# Replacements in a minibinder against a Streptomyces HTH araC/xylS-type domain-containing protein

The target was an HTH araC/xylS-type domain-containing protein from Streptomyces.

Target sequence: MLTLLATAVTRAVPGPTPSAVGGPTTGDRALVAAAREAITAEHPASTTLVSLAELLGASPFRLSRAFPRELGVSVTHYRHRVRIGRALDRLEAGETSLSTLAADLGYADQAHLTCTLRQHLGHTPTALRRLLTRRTHGGSVER

Starting binder sequence: SAEIERLFYEGLRLHQQAKEATSPDDRQAALDRLAEVISALANSGTEDGAEGAQRVRDMAEVEFGVNL

Structure prediction before any mutation:
Amino acid sequence: MLTLLATAVTRAVPGPTPSAVGGPTTGDRALVAAAREAITAEHPASTTLVSLAELLGASPFRLSRAFPRELGVSVTHYRHRVRIGRALDRLEAGETSLSTLAADLGYADQAHLTCTLRQHLGHTPTALRRLLTRRTHGGSVER
Amino acid sequence: SAEIERLFYEGLRLHQQAKEATSPDDRQAALDRLAEVISALANSGTEDGAEGAQRVRDMAEVEFGVNL
């Protein structure tokens, strides 16, 4: 028991970062955690890379590099995923104006929103609303 | 490097300009210039430049549906 423990201590468990040269520093890990929380909470500053970086006291370039190194996805793709989730919530809640939805969530226009949902989820906003409300009556289910 | 960061900021500015454009011609002009900035970052010969190029390219794909 003591020999096994002493062997483990002598063969120091490799730190996650020193053996992975170019990985995030302690400061970068904290920066990315704060950025993730701000995006998830929909902090007003999280709507752009510049304003998010300013909120957190970092350059946009540093944030844009550190975020994917820590979380495996870019800050842009992470915000995109959060945006898609919010679009689904609004569709489930009965939002009927696709142009309003697109504008509120920062899509270029409703065509961009539609293309994004089709590309990532395989359905139009109208089809997603139907699926999210689980409509099954009417004698037939169209897909 | 300071030049890579300057180019990266120019990319962010052009991205915002394209997003705010009120005509298709103005948007395309901003995207054409954004592609030039991406190319300059990618061709810098540095890891920082390549990473910056990829980040701005990803942003354009998400926002505009284009692969610059």

All structures and binding changes described here were predicted by computation, and none was observed in an experiment.

## 1. E47F, E51R, G52P

This mutant was a large predicted loss against the starting design. All the replacements lay in the binder's third helix, where E47 had made no lasting target contact and G52 had only grazed the target's F61. E51 had rested on the target's R65 and formed a salt bridge with its R69. The mutant could not be placed reliably on the target. An arginine facing arginines and a proline inside a helix were both plausible causes.

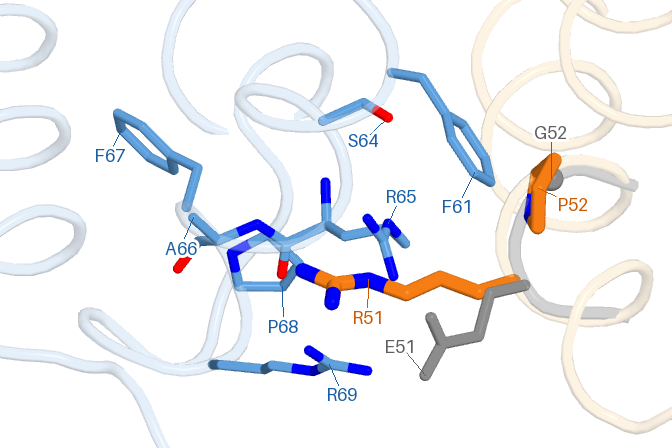
E51R and G52P overlaid on the earlier pose near the target's F61, S64, R65 and R69, with old side chains gray, new ones orange and target residues blue. Here and below, any dashes link polar atoms that lie close in one sampled model; a bond that most other predictions lack is treated as absent in the text.

## 2. F8M, M59L, E63Y

These replacements were predicted to weaken binding greatly, and no dependable complex emerged. In the starting design, F8 on the binder's first helix lay against the target's L49, P60, F61 and S64. On the third helix, M59 touched the target's T76, and E63 made a backbone hydrogen bond with its H112. Flexible methionine may have been a poor substitute for the flat ring of F8, though that replacement was not tested alone.

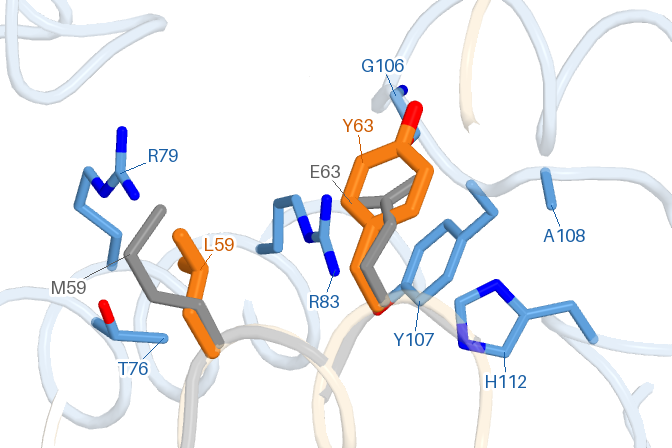
E63Y and M59L overlaid on the earlier pose, near the target's T76, R79, R83 and H112.

## 3. E5V, E51G, F64Y

By the score, this mutant was far inferior to the starting design. The binder's E5 had leaned on the target's F61, while the binder's F64 had only brushed the target's H112. Glycine at 51 removed the side chain that met the target's R65 and R69, and may also have loosened the helix. With the pose uncertain, the causes could not be separated.

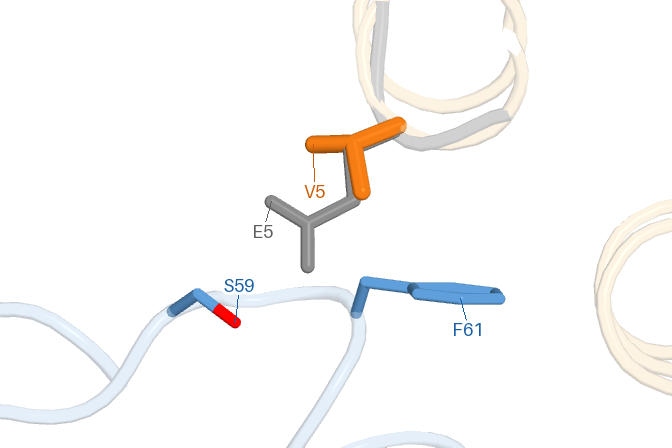
E5V overlaid on the earlier pose, beside the target's S59 and F61.

## 4. F8H, D48M, R55K

A large predicted loss followed, again without a trustworthy pose. Histidine put a smaller, more polar ring where the binder's F8 had covered a mostly nonpolar patch. Methionine could not reproduce the salt bridge between D48 and the target's R65, and lysine replaced an arginine that had rested on the target's S64. The first two looked the more disruptive on chemical grounds.

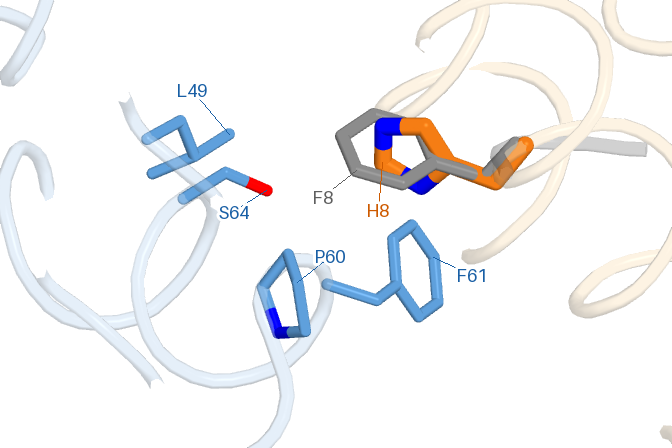
F8H overlaid on the earlier pose, among the target's L49, P60, F61 and S64.

## 5. D48A, D58H, V62R

This combination was predicted to bind much more weakly than the starting design, and its placement was unresolved. Alanine removed the charge that paired the binder's D48 with the target's R65. Further along the third helix, D58 had touched the target's H77, and V62 had sat against its T76, H77 and H80. A long, positive side chain at 62 may have been unwelcome so near the target's R83.

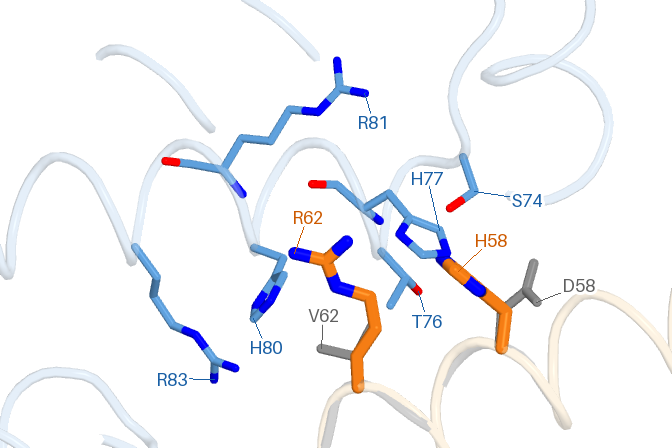
V62R and D58H overlaid on the earlier pose, near the target's T76, H77, H80 and R83.

## 6. E51F, G65L

The pair gave a predicted gain, and this mutant became the working design. Position 51 gave up its salt bridge with the target's R69, but the new ring lay against the target's F61, S64 and R65. In the loop after the binder's third helix, leucine reached the target's H112, where glycine had made no consistent contact. Added nonpolar packing probably outweighed the lost charge pair, although the share of each replacement was unknown.

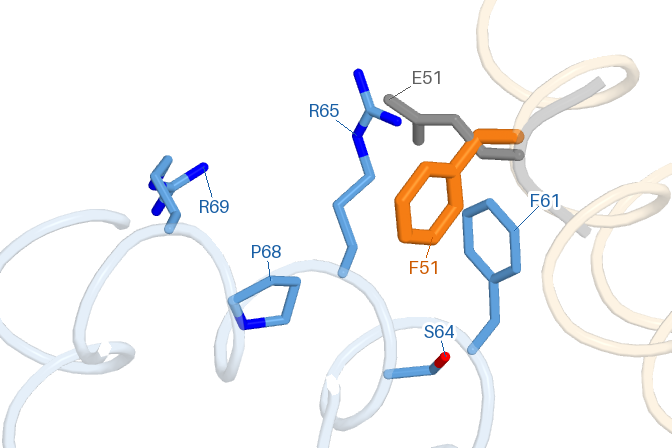
E51F with the target's F61, S64, R65, P68 and R69.

## 7. L7A, V56F, N67P

Compared with the new working design, this mutant was far inferior by the score. None of these binder positions held a lasting target contact before or after. Elsewhere, the binder's F51 lost the target's F61, while D58 settled against the target's H77 and E63 gained a salt bridge with its R79. Those shifts did not explain so large a loss. The binder's own fold may have been disturbed.

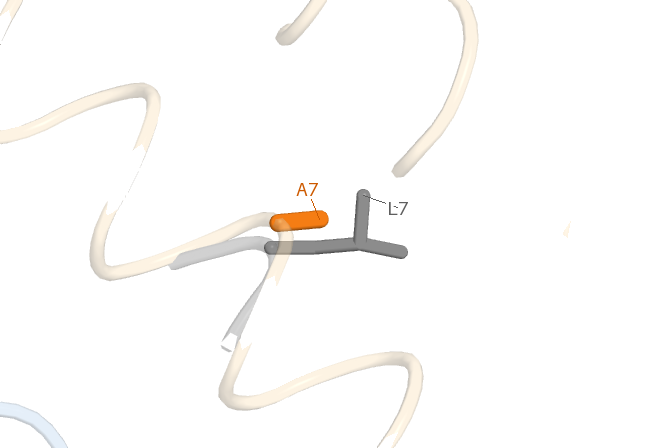
L7A, with no target residue close enough to be drawn.

## 8. E5M, D48V, G52W

The prediction was a steep loss, with no credible binding pose. The binder's E5, D48 and G52 had all bordered the target's F61, though G52 only just reached it. Valine removed the salt bridge from D48 to the target's R65, and tryptophan demanded room where there had been no side chain. Either could have outweighed any benefit of a more hydrophobic surface.

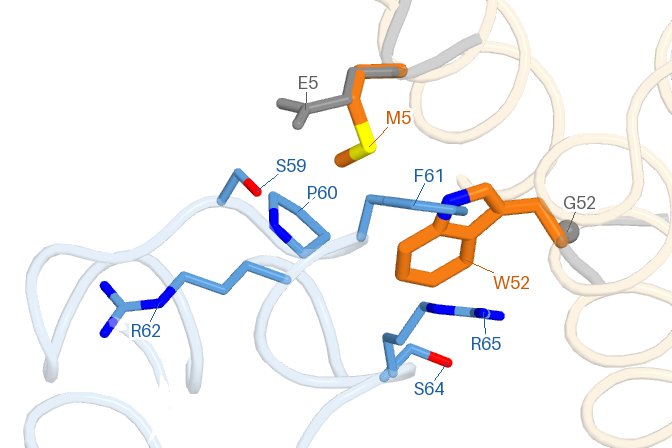
E5M and G52W overlaid on the earlier pose, near the target's P60, F61, S64 and R65.

## 9. Y9N, E10L, R33E

These replacements were predicted to weaken binding. On the binder's first helix, Y9 had covered the target's V50 and P60, whereas the smaller asparagine hardly reached P60. Position 10, and position 33 in the second helix, had no stable target contact in either form. Lost aromatic packing was the most direct explanation, though the charge changes could have contributed.

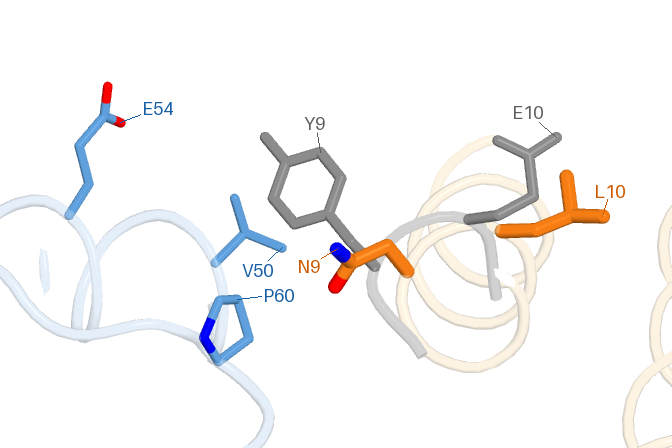
Y9N and E10L with the target's V50, E54 and P60.

## 10. L14I, E63A

The mutant was inferior to the working design by the score. Binder residue 14 made no regular target contact as leucine or isoleucine. E63 had skimmed the target's R83 and H112, and alanine kept only the faint touch on H112. So small a contact change explained little, though removing an acid near an arginine may have had a cost.

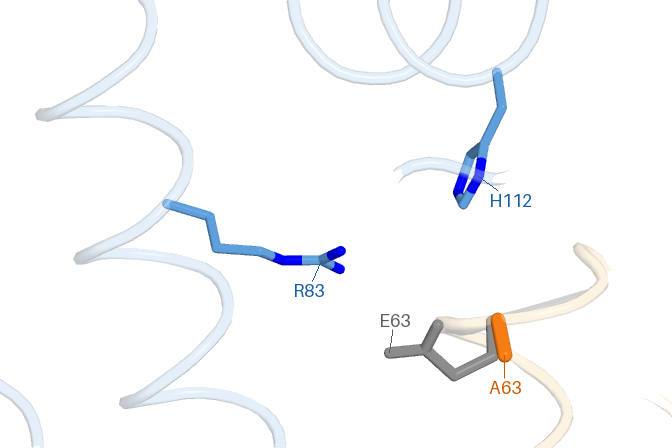
E63A beside the target's R83 and H112.

## 11. F51Y

This single replacement brought a predicted loss. The binder's F51 had lain against the target's F61, S64 and R65. Tyrosine stayed on R65 and formed a hydrogen bond to the backbone of S64, but no longer packed on F61. The hydroxyl apparently favored a ring position whose new bond did not repay the packing given up.

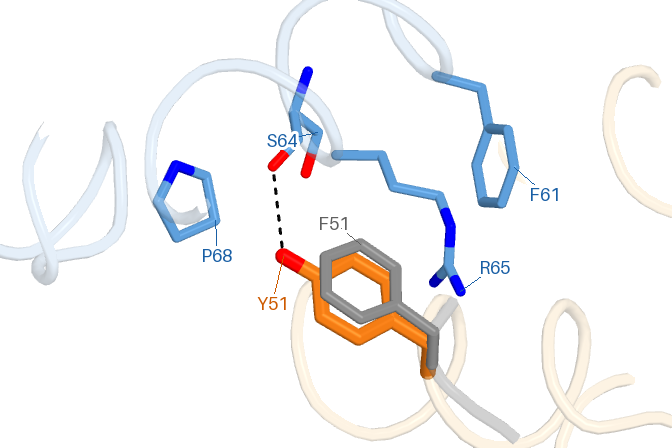
F51Y with the target's F61, S64, R65 and P68.

## 12. E5N, D48S

Binding was predicted to weaken sharply, and the complex could not be modelled with confidence. Both binder acids had flanked the target's F61, and D48 had also paired with its R65. The replacements were still polar, but smaller and neutral, which suggested that polarity alone was not enough here.

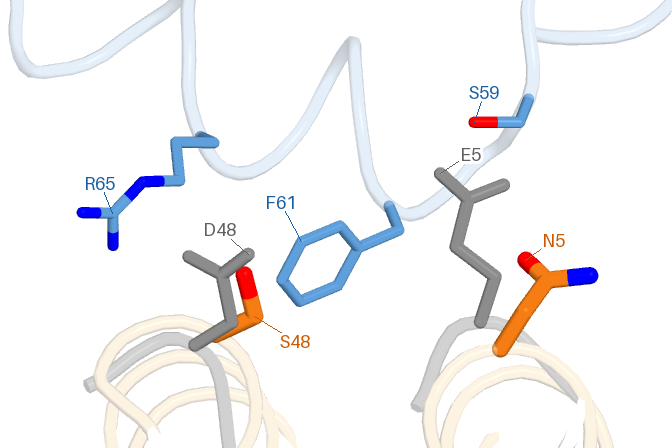
D48S and E5N overlaid on the earlier pose, near the target's S59, F61 and R65.

## 13. E5D, F8Y

Even these conservative replacements amounted to a predicted loss. The shorter aspartate at binder position 5 only grazed the target's S59 and F61, where glutamate had rested on F61. Tyrosine at 8 retained the target's P60, F61 and S64 and added a hydrogen bond to S64, but lost L49. As with F51Y, a new hydrogen bond came with poorer packing, although here the two replacements could not be judged separately.

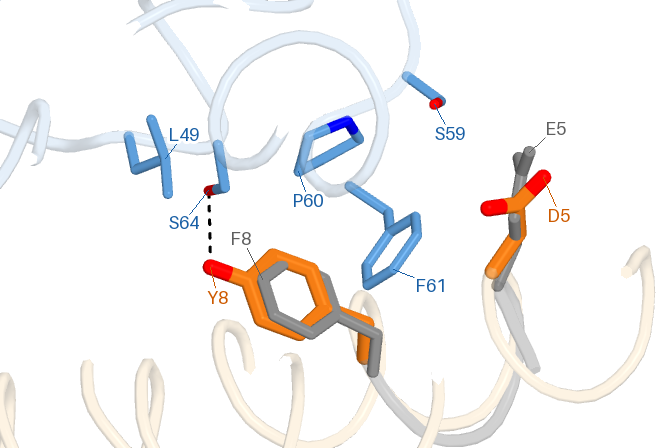
F8Y and E5D with the target's L49, S59, P60, F61 and S64.

## 14. E5Y, F8L, L65S

The score put this mutant far below the working design, and it had no reliable pose. Leucine removed the binder's ring at 8 from the patch around the target's P60, while tyrosine at 5 added bulk beside the target's F61. Serine replaced the loop leucine that had lain on the target's H112. Packing may therefore have suffered at both ends of the interface.

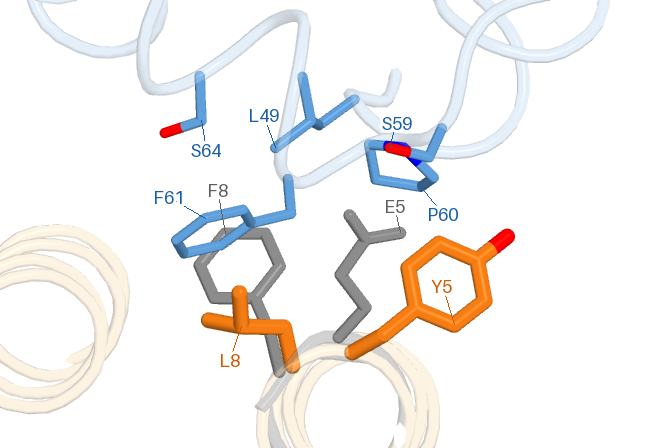
E5Y and F8L overlaid on the earlier pose, near the target's L49, P60, F61 and S64.

## 15. Y9W, V62D

Together these were predicted to weaken binding. Tryptophan at binder position 9 touched the target's V50 and P60, just as tyrosine had. Aspartate at 62 stayed against the target's H80 and hydrogen-bonded to it, but lost valine's contact with the target's T76. The contacts did not reveal whether that exchange or the bulkier ring was responsible.

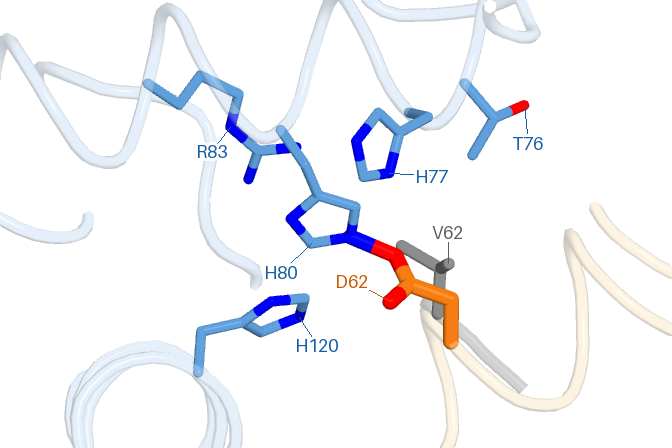
V62D with the target's T76, H77, H80, R83 and H120.

## 16. D58E

This mutant was superior by the score and took over as the working design. The binder's D58 had scarcely reached the target's H77. Glutamate, longer by one methylene, hydrogen-bonded to the target's S74 and H77 and packed against T76 and H77. Since the charge was unchanged and nothing else was replaced, better reach was the likely reason.

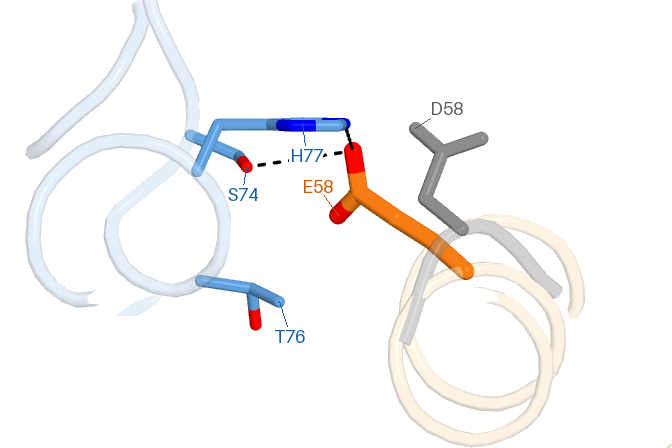
D58E with the target's S74, T76 and H77.

## 17. R55E, E58D, V62D

The result was a predicted gain, and all three replacements were carried forward, returning position 58 to aspartate. The binder's R55 had made only glancing contact with the target's S64 and S74. Glutamate nestled against the target's L49, S64, S74 and V75, hydrogen-bonding to the backbone of V75 and T76 and to the T76 side chain. A carboxylate is well suited to exposed backbone NH groups and a threonine hydroxyl.

The binder's D58 kept the target's S74 and T76 but let go of H77. D62 preserved valine's contact with T76 and backbone hydrogen bond with H112, adding a hydrogen bond to H80 and a salt bridge with R83. Elsewhere, the binder's Y9 gained packing and a backbone hydrogen bond at the target's F61, and E47 paired with the target's R69. The binder's L12 lost the target's V50 and P60, and F51 lost F61.

V62D had been part of a predicted loss in mutant 15, where it lacked the R83 bridge, so its value may have depended on its neighbors. R55E changed the contacts most, but was never isolated.

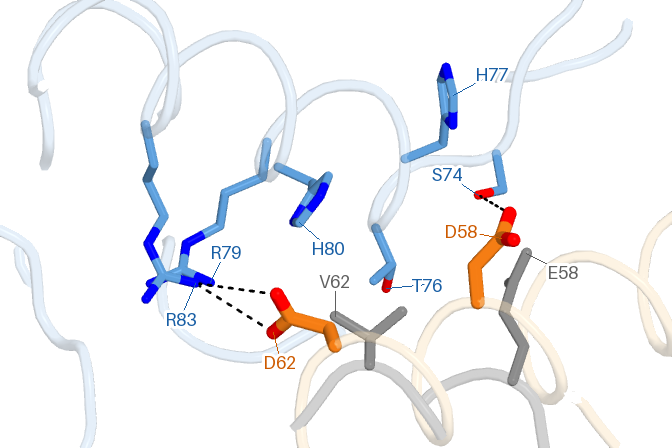
V62D and E58D with the target's S74, T76, H77, H80 and R83.

## 18. E5L, D58G, E63R

This mutant was inferior by the score, so the working design stood. Leucine at binder position 5 still lay on the target's F61, and arginine at 63 only brushed its A108 and H112. Glycine at 58 lost the hydrogen bond to the target's S74 and most of the contact with T76. The binder's Q54 picked up S74, but E55 lost it, and F8 and D48 stopped packing on the target's L49 and R65, respectively. A looser third helix, stripped of a useful acid, was one plausible cause.

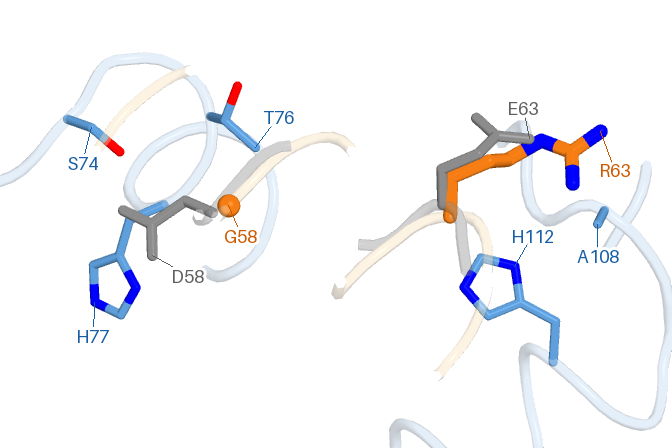
D58G and E63R with the target's S74, T76, H77, A108 and H112.

## The final design

Mutant 17 was the best overall. It differed from the start by E51F, R55E, V62D and G65L, and showed a large predicted gain over it, with a confidently modelled interface.

Final binder sequence: SAEIERLFYEGLRLHQQAKEATSPDDRQAALDRLAEVISALANSGTEDGAFGAQEVRDMAEDEFLVNL

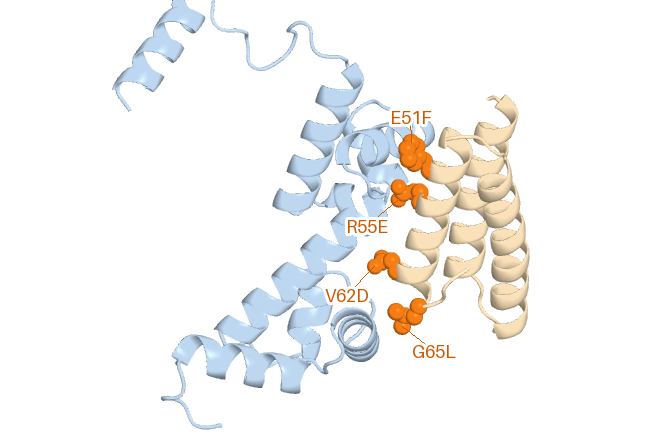
The whole final complex, with the target pale blue, the binder pale orange and the side chains that differ from the start as orange spheres.

## What the predictions favored for this target

Around the target's L49, P60 and F61, the predictions favored close packing by the binder's I4, E5, F8 and Y9. Every mutant that altered position 5, 8 or 9 was a predicted loss, though always with other replacements present. Beside the target's R65 and R69, the favored arrangement was acids at binder positions 47 and 48, with phenylalanine rather than tyrosine at 51.

Along the target's S74 to R83, the predictions favored an acidic face on the binder's third helix: glutamate at 55 for the backbone of V75 and T76, an acid at 58 for S74, and aspartate at 62 for H80 and R83. Glutamate was superior at 58 on its own, but aspartate served alongside E55 and D62. The binder's M59 on the target's T76, and L65 on its H112, supplied further nonpolar contact.

The predictions argued against removing the charge of the binder's D48, adding arginines opposite the target's arginines, trading ring packing for a hydroxyl's hydrogen bond, and putting proline or new glycines into the third helix. Most of these cautions were inferred from combined replacements, and even positions with no target contact could not be assumed safe to change.